# Designing a minibinder for a Cupriavidus protein

The binder covers a surface made of several strands, the loops around them and short helical stretches. This surface belongs to the target, a gamma-butyrobetaine hydroxylase-like N-terminal domain-containing protein from Cupriavidus. The 83-residue minibinder meets it with an N-terminal loop and two helices.

Target sequence: MSGGMVVPTRLELSRANGALRVYWPDGQCQSLDPGRLRPACRCAACRSKPSEAGPGDTQIVALGEMGYGVQIVFSDGHDRGIYPWPYLQALAGA

Starting binder sequence: GQHLNPNPTDPAEGLMIQYRAERYHRREHRRQMRKLRRQLRRAKRRGDRRRARFTRFMMRYNREDFRMLMMYAQMQIAQMLAQ

A model of the two together, with the target as the first chain:
């Protein structure tokens, strides 16, 4: 059995509540709110200034396809966040 | 709302997504490093040792982040090629 990343089958940005919906190959579907995702950004800028990460009213405005993860663009203009699939799965499970 | 299908059934499409992501990351890394180099030069011209040290930490964090993302990209490509 080869070790590898579990890749979602689909990602959706919900119009109803602005959450990121993640569909996994085992059939599970999970939602992640912008309020959880924005403070969890691990880009270099956010790691160097953690007290400035994650304003409470931030929304997701776009998703970028990165193959091994998803780029999430937030309403505060922050577009540096790439969430690799294992990290996204851990956030959804926690 | 927007949607993405990150695991397409066509292997050629999957590899193209990965190569596009690698190109994006290389461009963003170069852009950020250029920005940080300009900030470092400004701090040095002003004698601002504290800002120079902070900028060097930012450069280190950017290199670490880039290395991690390239590792994930290589793992995904290897996984796709093994299928």
């Amino acid at each position: 059995m080869s070790g590898g990343m579990v890749v979602p089958t689909r990602l959706e940005l919900s119009r109803a509540n602005g959450a990121l919906r993640v569909y996994w190959p085992d059939g599970q579907c999970q939602s992640l709110d912008p309020g959880r995702l924005r403070p969890a950004c691990r880009c270099a800028a956010c790691r160097s200034k953690p007290s400035e990460a994650g304003p409470g009213d931030t929304q997701i405005v776009a998703l970028g396809e990165m193959g091994y993860g998803v780029q999430i663009v937030f309403s505060d203009g922050h577009d540096r966040g790439i969430y690799p699939w294992p990290y996204l799965q851990a956030l959804a499970g926690a | 709302g927007q949607h993405l299908n990150p695991n397409p059934t066509d292997p050629a499409e999957g590899l193209m997504i990965q190569y596009r992501a690698e190109r994006y990351h290389r461009r963003e890394h170069r852009r950020q490093m250029r920005k940080l180099r300009r900030q470092l030069r400004r701090a040095k011209r002003r004698g601002d040792r504290r800002r120079a040290r902070f900028t060097r930490f930012m450069m280190r964090y950017n290199r670490e982040d880039f290395r991690m993302l390239m590792m994930y990209a290589q793992m995904q490509i290897a996984q796709m090629l093994a299928q």

All structures and outcomes here are computed from models of the interface, not measured. Each variant mutates the running best binder, initially the starting design, and is compared with it.

## The N-terminal loop and the helix faces

Problem: What do tryptophan in place of Gly1 and tyrosine in place of Leu69 do to predicted affinity?

Solution: They lower it. In the starting binder, Gly1 only grazes target Leu13 and Arg15, while Leu69, in the second helix, rests on target Tyr68 and Ile82. The variant cannot be placed reliably, so contacts cannot show which larger side chain is at fault.

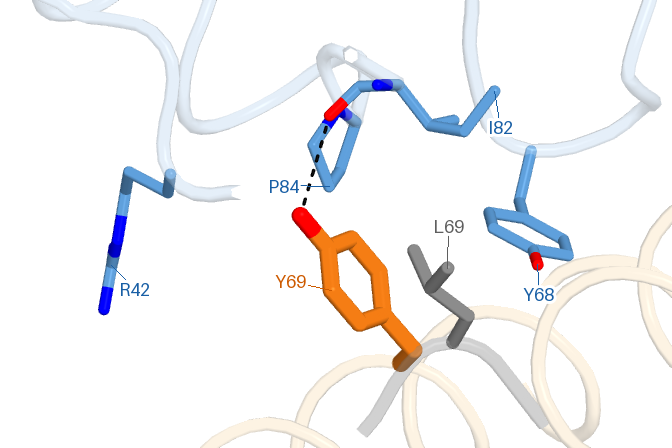
Tyrosine in place of Leu69 near target Tyr68 and Ile82, with the old side chain gray, the new one orange and target residues blue. Throughout, dashed lines are the polar contacts of just the one model drawn; a bond that most other predictions lack is treated as absent in the text.

Problem: Is alanine in place of Gln18 a predicted gain in affinity?

Solution: No, computed affinity is about the same. Gln18, in the first helix, touches target Gly67 and hydrogen-bonds to its backbone. Alanine keeps no steady contact, although binder Ala21 now meets target Tyr68. The glutamine appears dispensable, but the starting design remains the running best.

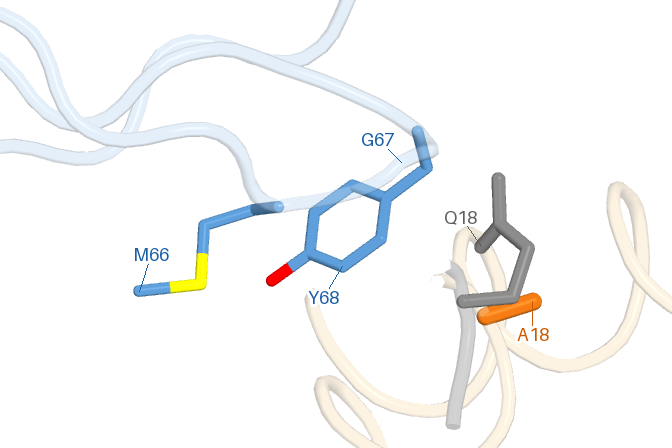
Alanine in place of Gln18, beside target Met66, Gly67 and Tyr68.

Problem: How does modelled binding shift, if at all, with aspartate in place of Pro6 and serine in place of Tyr24?

Solution: It shifts far downward. The binder's loop proline nestles against target Val7, Pro8 and Trp85, and its Tyr24 lies on target Met66 while hydrogen-bonding to target Gln71. Trading both rings for small polar groups plausibly costs nonpolar contact, but the variant yields no trustworthy pose to confirm this.

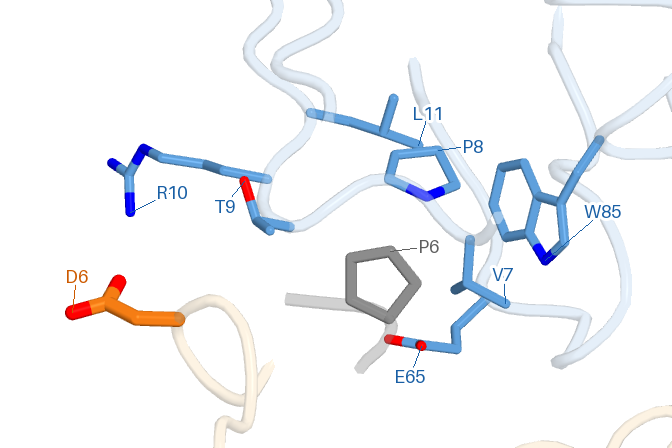
Aspartate in place of Pro6, laid onto the earlier design's pose near target Val7, Pro8 and Trp85.

Problem: Would alanine in place of Arg31 be a step backward?

Solution: Yes, predicted binding worsens. Arg31, in the first helix, sits near target Arg80, so removing one of two neighboring positive charges might seem helpful. The variant's placement is uncertain, however, and the contacts do not explain the loss.

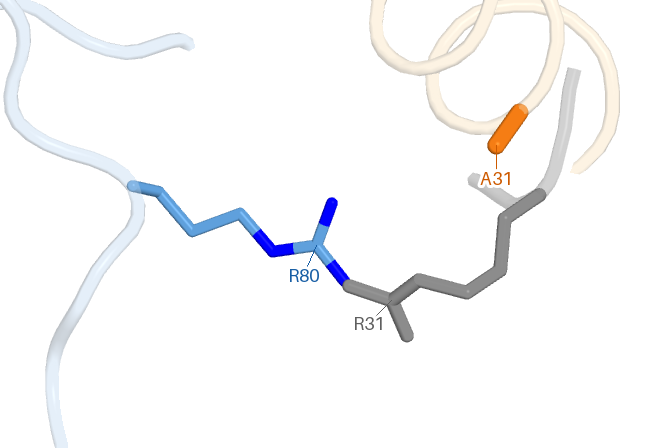
Alanine in place of Arg31, with target Arg80.

Problem: What does tyrosine in place of Gln76 do to computed affinity?

Solution: It raises it greatly, and this variant becomes the running best. Gln76, in the second helix, touches target Met5 and Tyr68 and hydrogen-bonds to the backbone of target Gly67. Tyrosine gives up that bond but lies against all three residues and target Val7, suggesting that a broad ring suits this largely nonpolar patch. Elsewhere, binder Gln18 gains a bond to the backbone of target Tyr68, while binder Tyr61 loses its backbone bond to target Arg47.

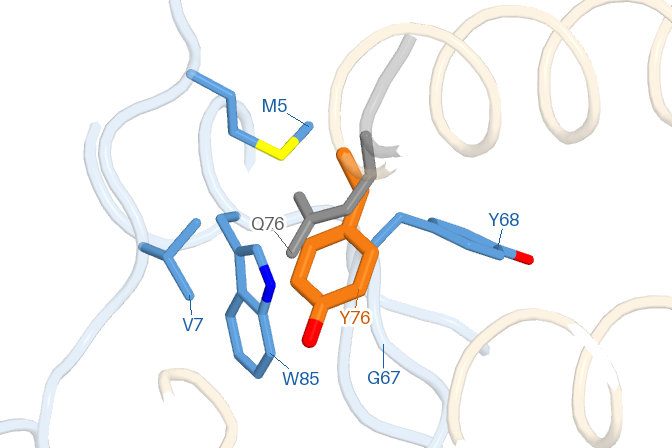
Tyrosine in place of Gln76, among target Met5, Val7, Gly67 and Tyr68.

Problem: Do phenylalanine in place of Leu69 and asparagine in place of Tyr72 bring a gain in affinity?

Solution: No, they reduce predicted affinity. Phenylalanine keeps target Tyr68 and reaches target Ile82, but asparagine, while still touching target Met5, Tyr68 and Pro84, no longer covers Pro86. Binder His25 also stops packing against target Tyr68. Losing the ring at position 72 may outweigh adding one at 69, though neither mutation is tested alone.

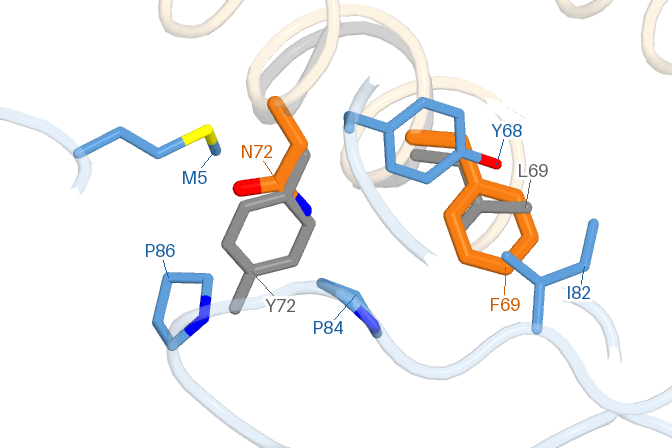
Asparagine in place of Tyr72 and phenylalanine in place of Leu69, with target Tyr68, Ile82, Pro84 and Pro86.

Problem: How does predicted binding shift with glycine in place of Glu28 and methionine in place of Tyr76?

Solution: It shifts downward. Glycine removes a salt bridge from the first helix to target Arg80, and it generally makes helices less stable. Methionine retains target Met5, Val7 and Tyr68 but misses Gly67. Either mutation could account for the decline.

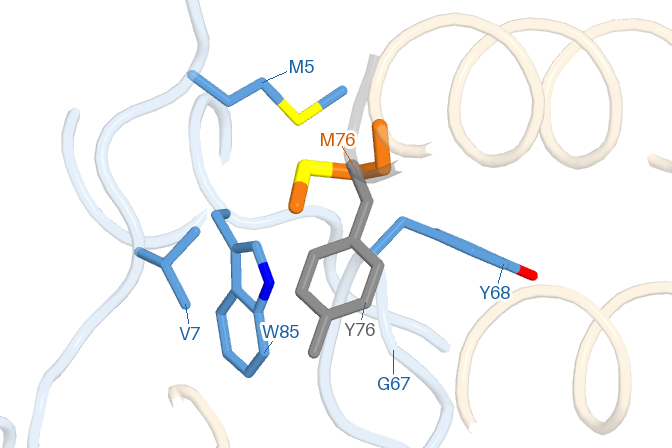
Methionine in place of Tyr76, with target Met5, Val7, Gly67 and Tyr68.

## Along the target's strands and neighboring loops

Problem: Would glutamate in place of Asn7 set the binder back?

Solution: Yes, modelled binding worsens. Asn7, in the binder's loop, leans on target Val7 and hydrogen-bonds to its backbone, whereas glutamate only brushes target Val7 and Pro8. An amide can donate a hydrogen bond and a carboxylate cannot, which may explain the preference.

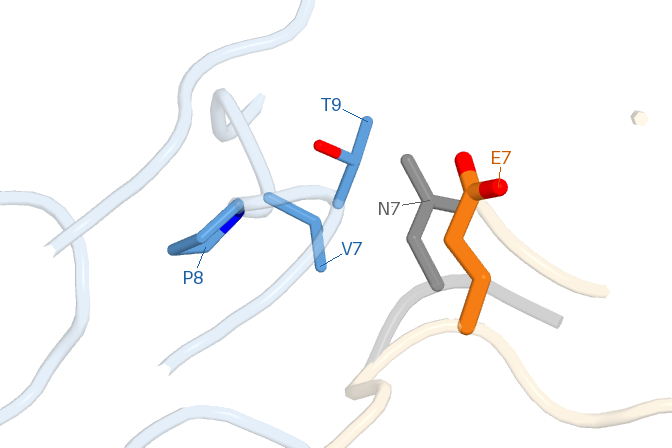
Glutamate in place of Asn7, beside target Val7, Pro8 and Thr9.

Problem: What does alanine in place of Ile17 do to predicted affinity?

Solution: It lowers it. Both side chains touch target Glu65 from the first helix, so the identity of the partner does not explain the drop. Isoleucine probably buries more of the glutamate's carbon stem than a single methyl group can.

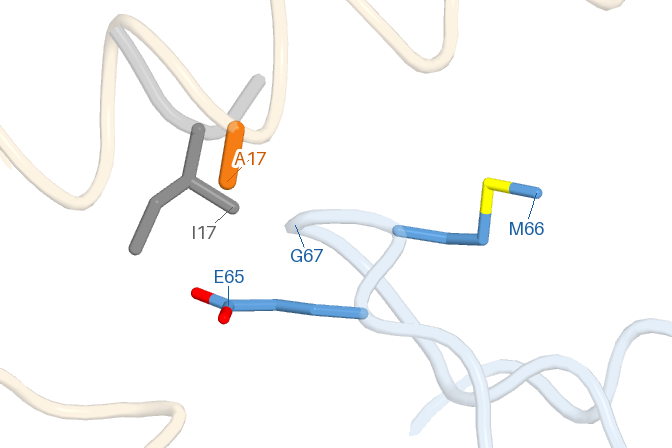
Alanine in place of Ile17, near target Glu65 and Met66.

Problem: Are methionine in place of Gln2 and methionine in place of Gln18 a gain-of-affinity pair?

Solution: No, computed affinity falls. Binder Met2 keeps the backbone pairing with target Leu13 and spreads over target Leu13, Val61, Ala62 and Leu63, while binder Met18 lies on target Gly67 and Tyr68. The glutamines' hydrogen bonds to the backbones of target Leu63 and Tyr68 disappear, and the added packing apparently does not compensate.

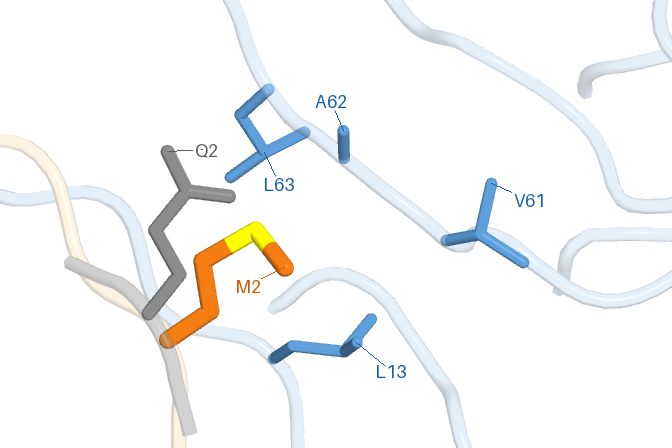
Methionine in place of Gln2, with target Leu13, Val61, Ala62 and Leu63.

Problem: Which way, if any, does modelled binding move with serine in place of His3 and isoleucine in place of Tyr24?

Solution: It moves downward. Serine exchanges histidine's contact with target Glu12 for hydrogen bonds to target Arg10 and the Leu11 backbone. Isoleucine loses both of tyrosine's partners, target Met66 and Gln71. That loss looks the likelier cause, although the pairing leaves it unproven.

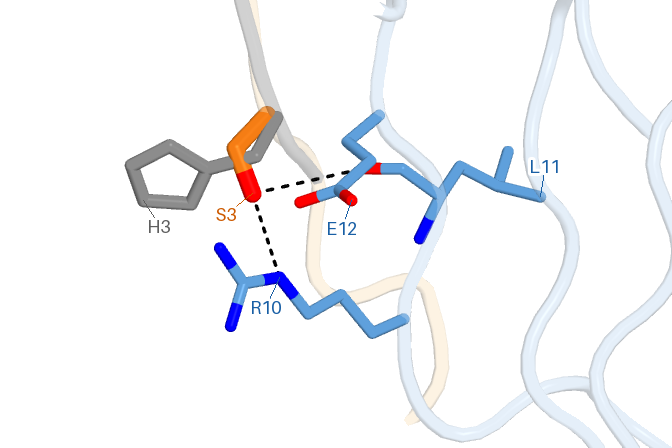
Serine in place of His3, beside target Arg10, Leu11 and Glu12.

Problem: With Tyr76 now in the binder, would alanine in place of Arg31 be a step backward?

Solution: No, predicted binding more or less stands still, and the mutation is not kept. Alanine removes the like charge near target Arg80 and makes no lasting contact of its own. It helps in neither background, so that repulsion seems to cost little.

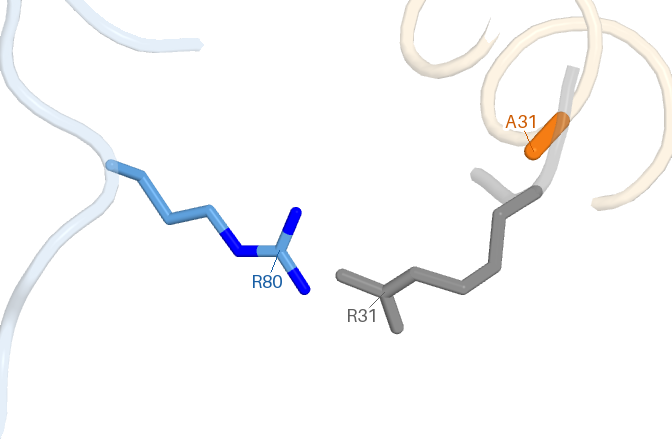
Alanine in place of Arg31, shown with target Arg80.

Problem: What does tryptophan in place of Ala21 do to modelled affinity?

Solution: It lowers it sharply. Ala21, in the first helix, sits against target Met66. Tryptophan hydrogen-bonds to target Glu65 and touches it along with target Met66, Tyr68, Gly69 and Ile82. However, binder Leu4 loses its packing against target Leu11 and Glu65, as does binder Gln2 against target Leu63. The bulky ring seems to win its contacts by disturbing the loop's fit.

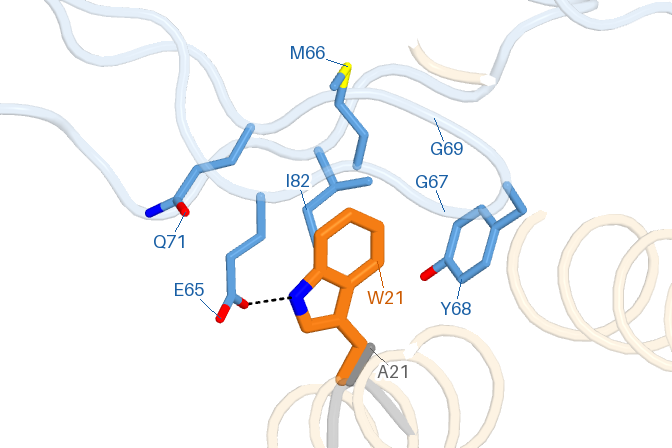
Tryptophan in place of Ala21, with the old binder laid onto the new pose near target Glu65, Met66 and Tyr68.

## Around target Ala44 and Arg80, and across to the strands

Problem: Do leucine in place of Tyr61 and glutamate in place of Asp65 bring a gain in affinity?

Solution: Yes, predicted affinity improves greatly, and both mutations enter the running best. In the second helix, Tyr61 touches only target Arg47, whereas leucine fits against target Ala44, Arg47 and Ser48. Binder Asp65 scarcely reaches target Arg42, but glutamate, one carbon longer, touches target Cys43, hydrogen-bonds to the backbone of target Ala44 and forms a salt bridge with target Arg80.

Nearby, binder Asn62 gains a hydrogen bond to target Arg80, and binder Glu64 a salt bridge with target Arg47. A compact nonpolar side chain and a longer acid plausibly suit this arginine-flanked patch, though their shares cannot be separated.

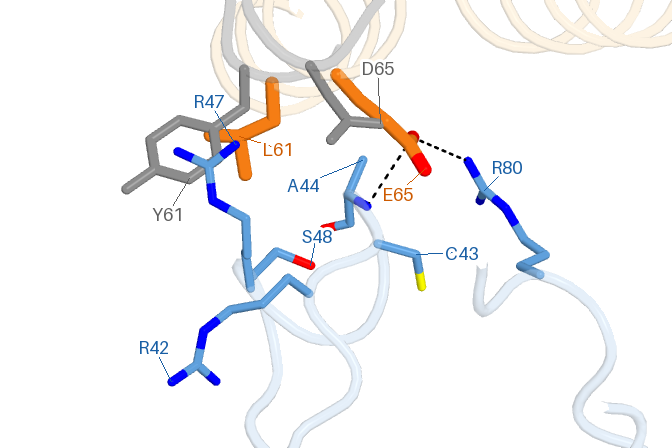
Leucine in place of Tyr61 and glutamate in place of Asp65, with target Cys43, Ala44, Arg47, Ser48 and Arg80.

Problem: How does computed binding shift with lysine in place of Met58?

Solution: It hardly shifts, and methionine stays. Either side chain reaches target Ser48 from the second helix, suggesting that a long, flexible chain serves here with or without a charge.

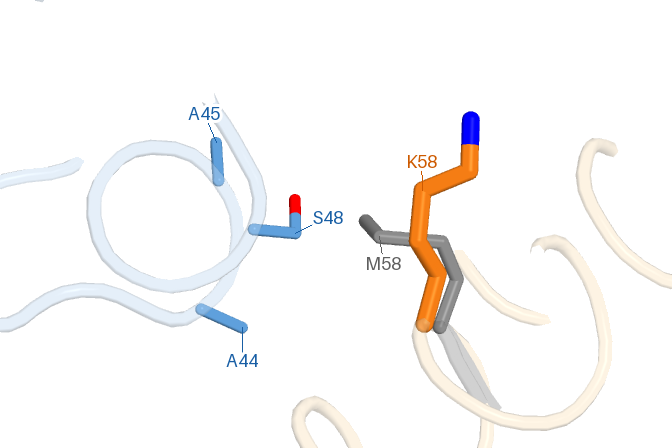
Lysine in place of Met58, near target Ala44, Ala45 and Ser48.

Problem: Would glutamate in place of Pro6 and tyrosine in place of Leu69 be a step backward?

Solution: Yes, predicted binding worsens. Glutamate abandons proline's seat on target Val7, Pro8 and Trp85 and merely skims target Thr9 and Arg10. Tyrosine keeps leucine's partners, target Tyr68 and Ile82, while binder Asn62 loses its bond to target Arg80. The missing proline is a plausible cause, but tyrosine may contribute.

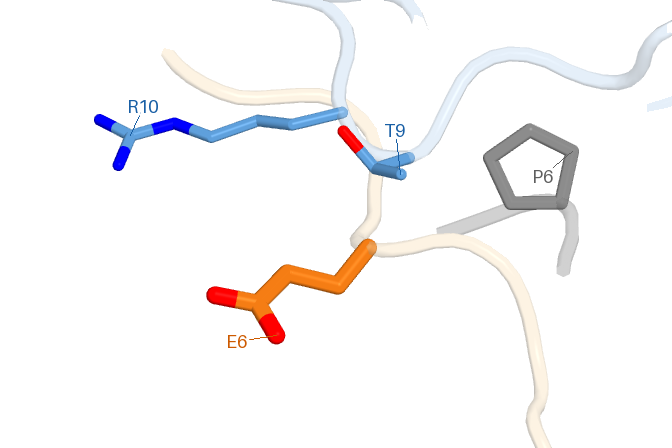
Glutamate in place of Pro6, with the old binder laid onto the new pose near target Thr9 and Arg10.

Problem: What do alanine in place of Gln18 and histidine in place of Gln32 do to predicted affinity?

Solution: They raise it, and this variant becomes the running best. Binder Gln18 has no steady partner by now, and alanine only grazes target Met66. Further along the first helix, histidine keeps glutamine's packing against target Arg80 and adds a hydrogen bond to it. Since alanine alone is neutral in the starting design, histidine may matter more, but it is not tested separately.

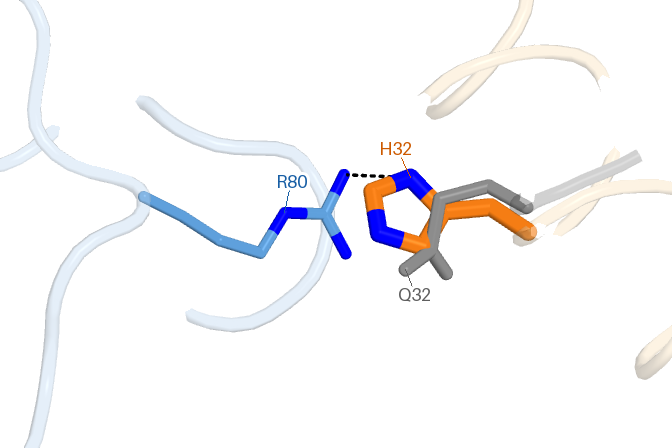
Histidine in place of Gln32, beside target Arg80.

Problem: Are asparagine in place of Gln2 and asparagine in place of His3 a gain-of-affinity pair?

Solution: No, modelled affinity holds steady, and neither is kept. Binder Asn2 loses target Ala62 and Leu63 but preserves the backbone pairing with target Leu13. Binder Asn3 keeps target Glu12 and lets go of Arg10. The backbone may do much of the work in this stretch, although the earlier paired mutations here caution against assuming that any side chain will do.

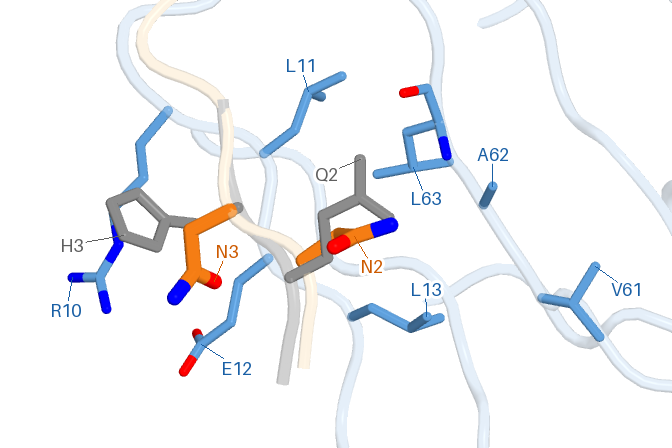
Asparagines in place of Gln2 and His3, with target Arg10, Glu12, Leu13 and Leu63.

Problem: How does predicted binding shift with methionine in place of the binder's Glu65 and asparagine in place of Leu69?

Solution: It shifts far downward. Methionine touches target Arg47 but forfeits the salt bridge to target Arg80 and the bond to the backbone of target Ala44. Asparagine keeps target Tyr68 but loses Ile82, and binder His32 no longer hydrogen-bonds to target Arg80. The pair probably damages a polar network and a nonpolar contact at once.

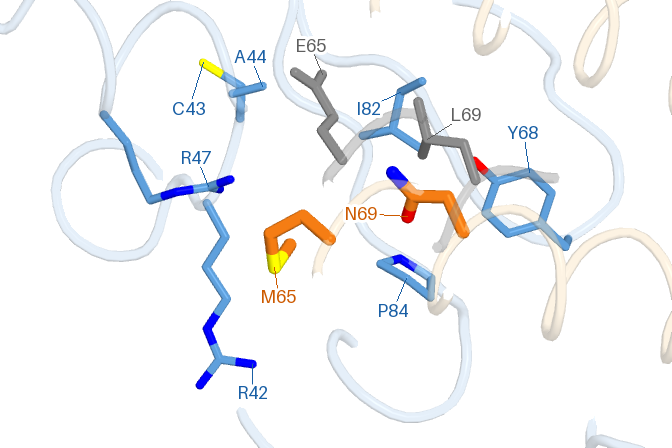
Methionine in place of binder Glu65 and asparagine in place of Leu69, with target Ala44, Arg47, Tyr68 and Ile82.

## The whole interface

The best design overall carries tyrosine in place of Gln76, leucine in place of Tyr61, glutamate in place of Asp65, alanine in place of Gln18 and histidine in place of Gln32. Its interface is modelled with confidence, and it is predicted to bind far better than the start.

Final binder sequence: GQHLNPNPTDPAEGLMIAYRAERYHRREHRRHMRKLRRQLRRAKRRGDRRRARFTRFMMRLNREEFRMLMMYAQMYIAQMLAQ

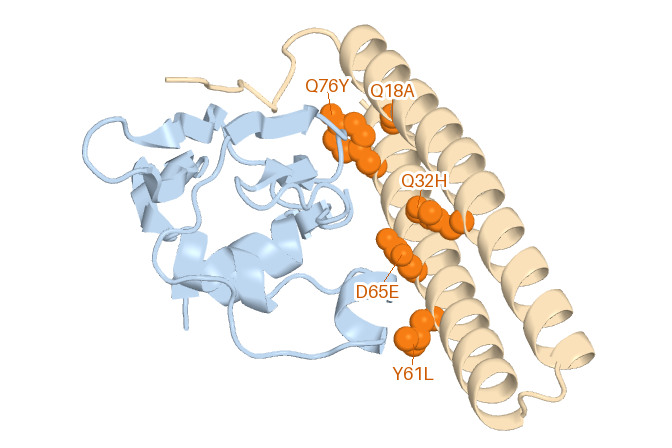
The final complex, with the target pale blue, the binder pale orange and side chains that differ from the start as orange spheres.

The predictions favor tyrosine at binder position 76, against target Gly67 and Tyr68, the clearest gain from a single mutation. Around target Ala44, Arg47 and Arg80, they favor a compact leucine at 61 together with a long acidic side chain at 65. A hydrogen-bonding histidine at 32, paired with alanine at 18, adds to this.

They also favor keeping the binder's amide at 7, a sizeable nonpolar side chain at 17 and a small one at 21. Paired mutations support, less directly, retaining binder Pro6, Tyr24, Leu69 and Tyr72. The binder's loop pairs with a target strand through the backbones of positions 2 and 4, while position 58 accepts either methionine or lysine.

The predictions disfavor bulk at binder position 21, an acid at 7 and probably at 6, and variants that strip the rings from 24 or 72 or the charge from 65. Extra contacts are a poor guide when they come at the expense of hydrogen bonds or the fit of neighboring residues.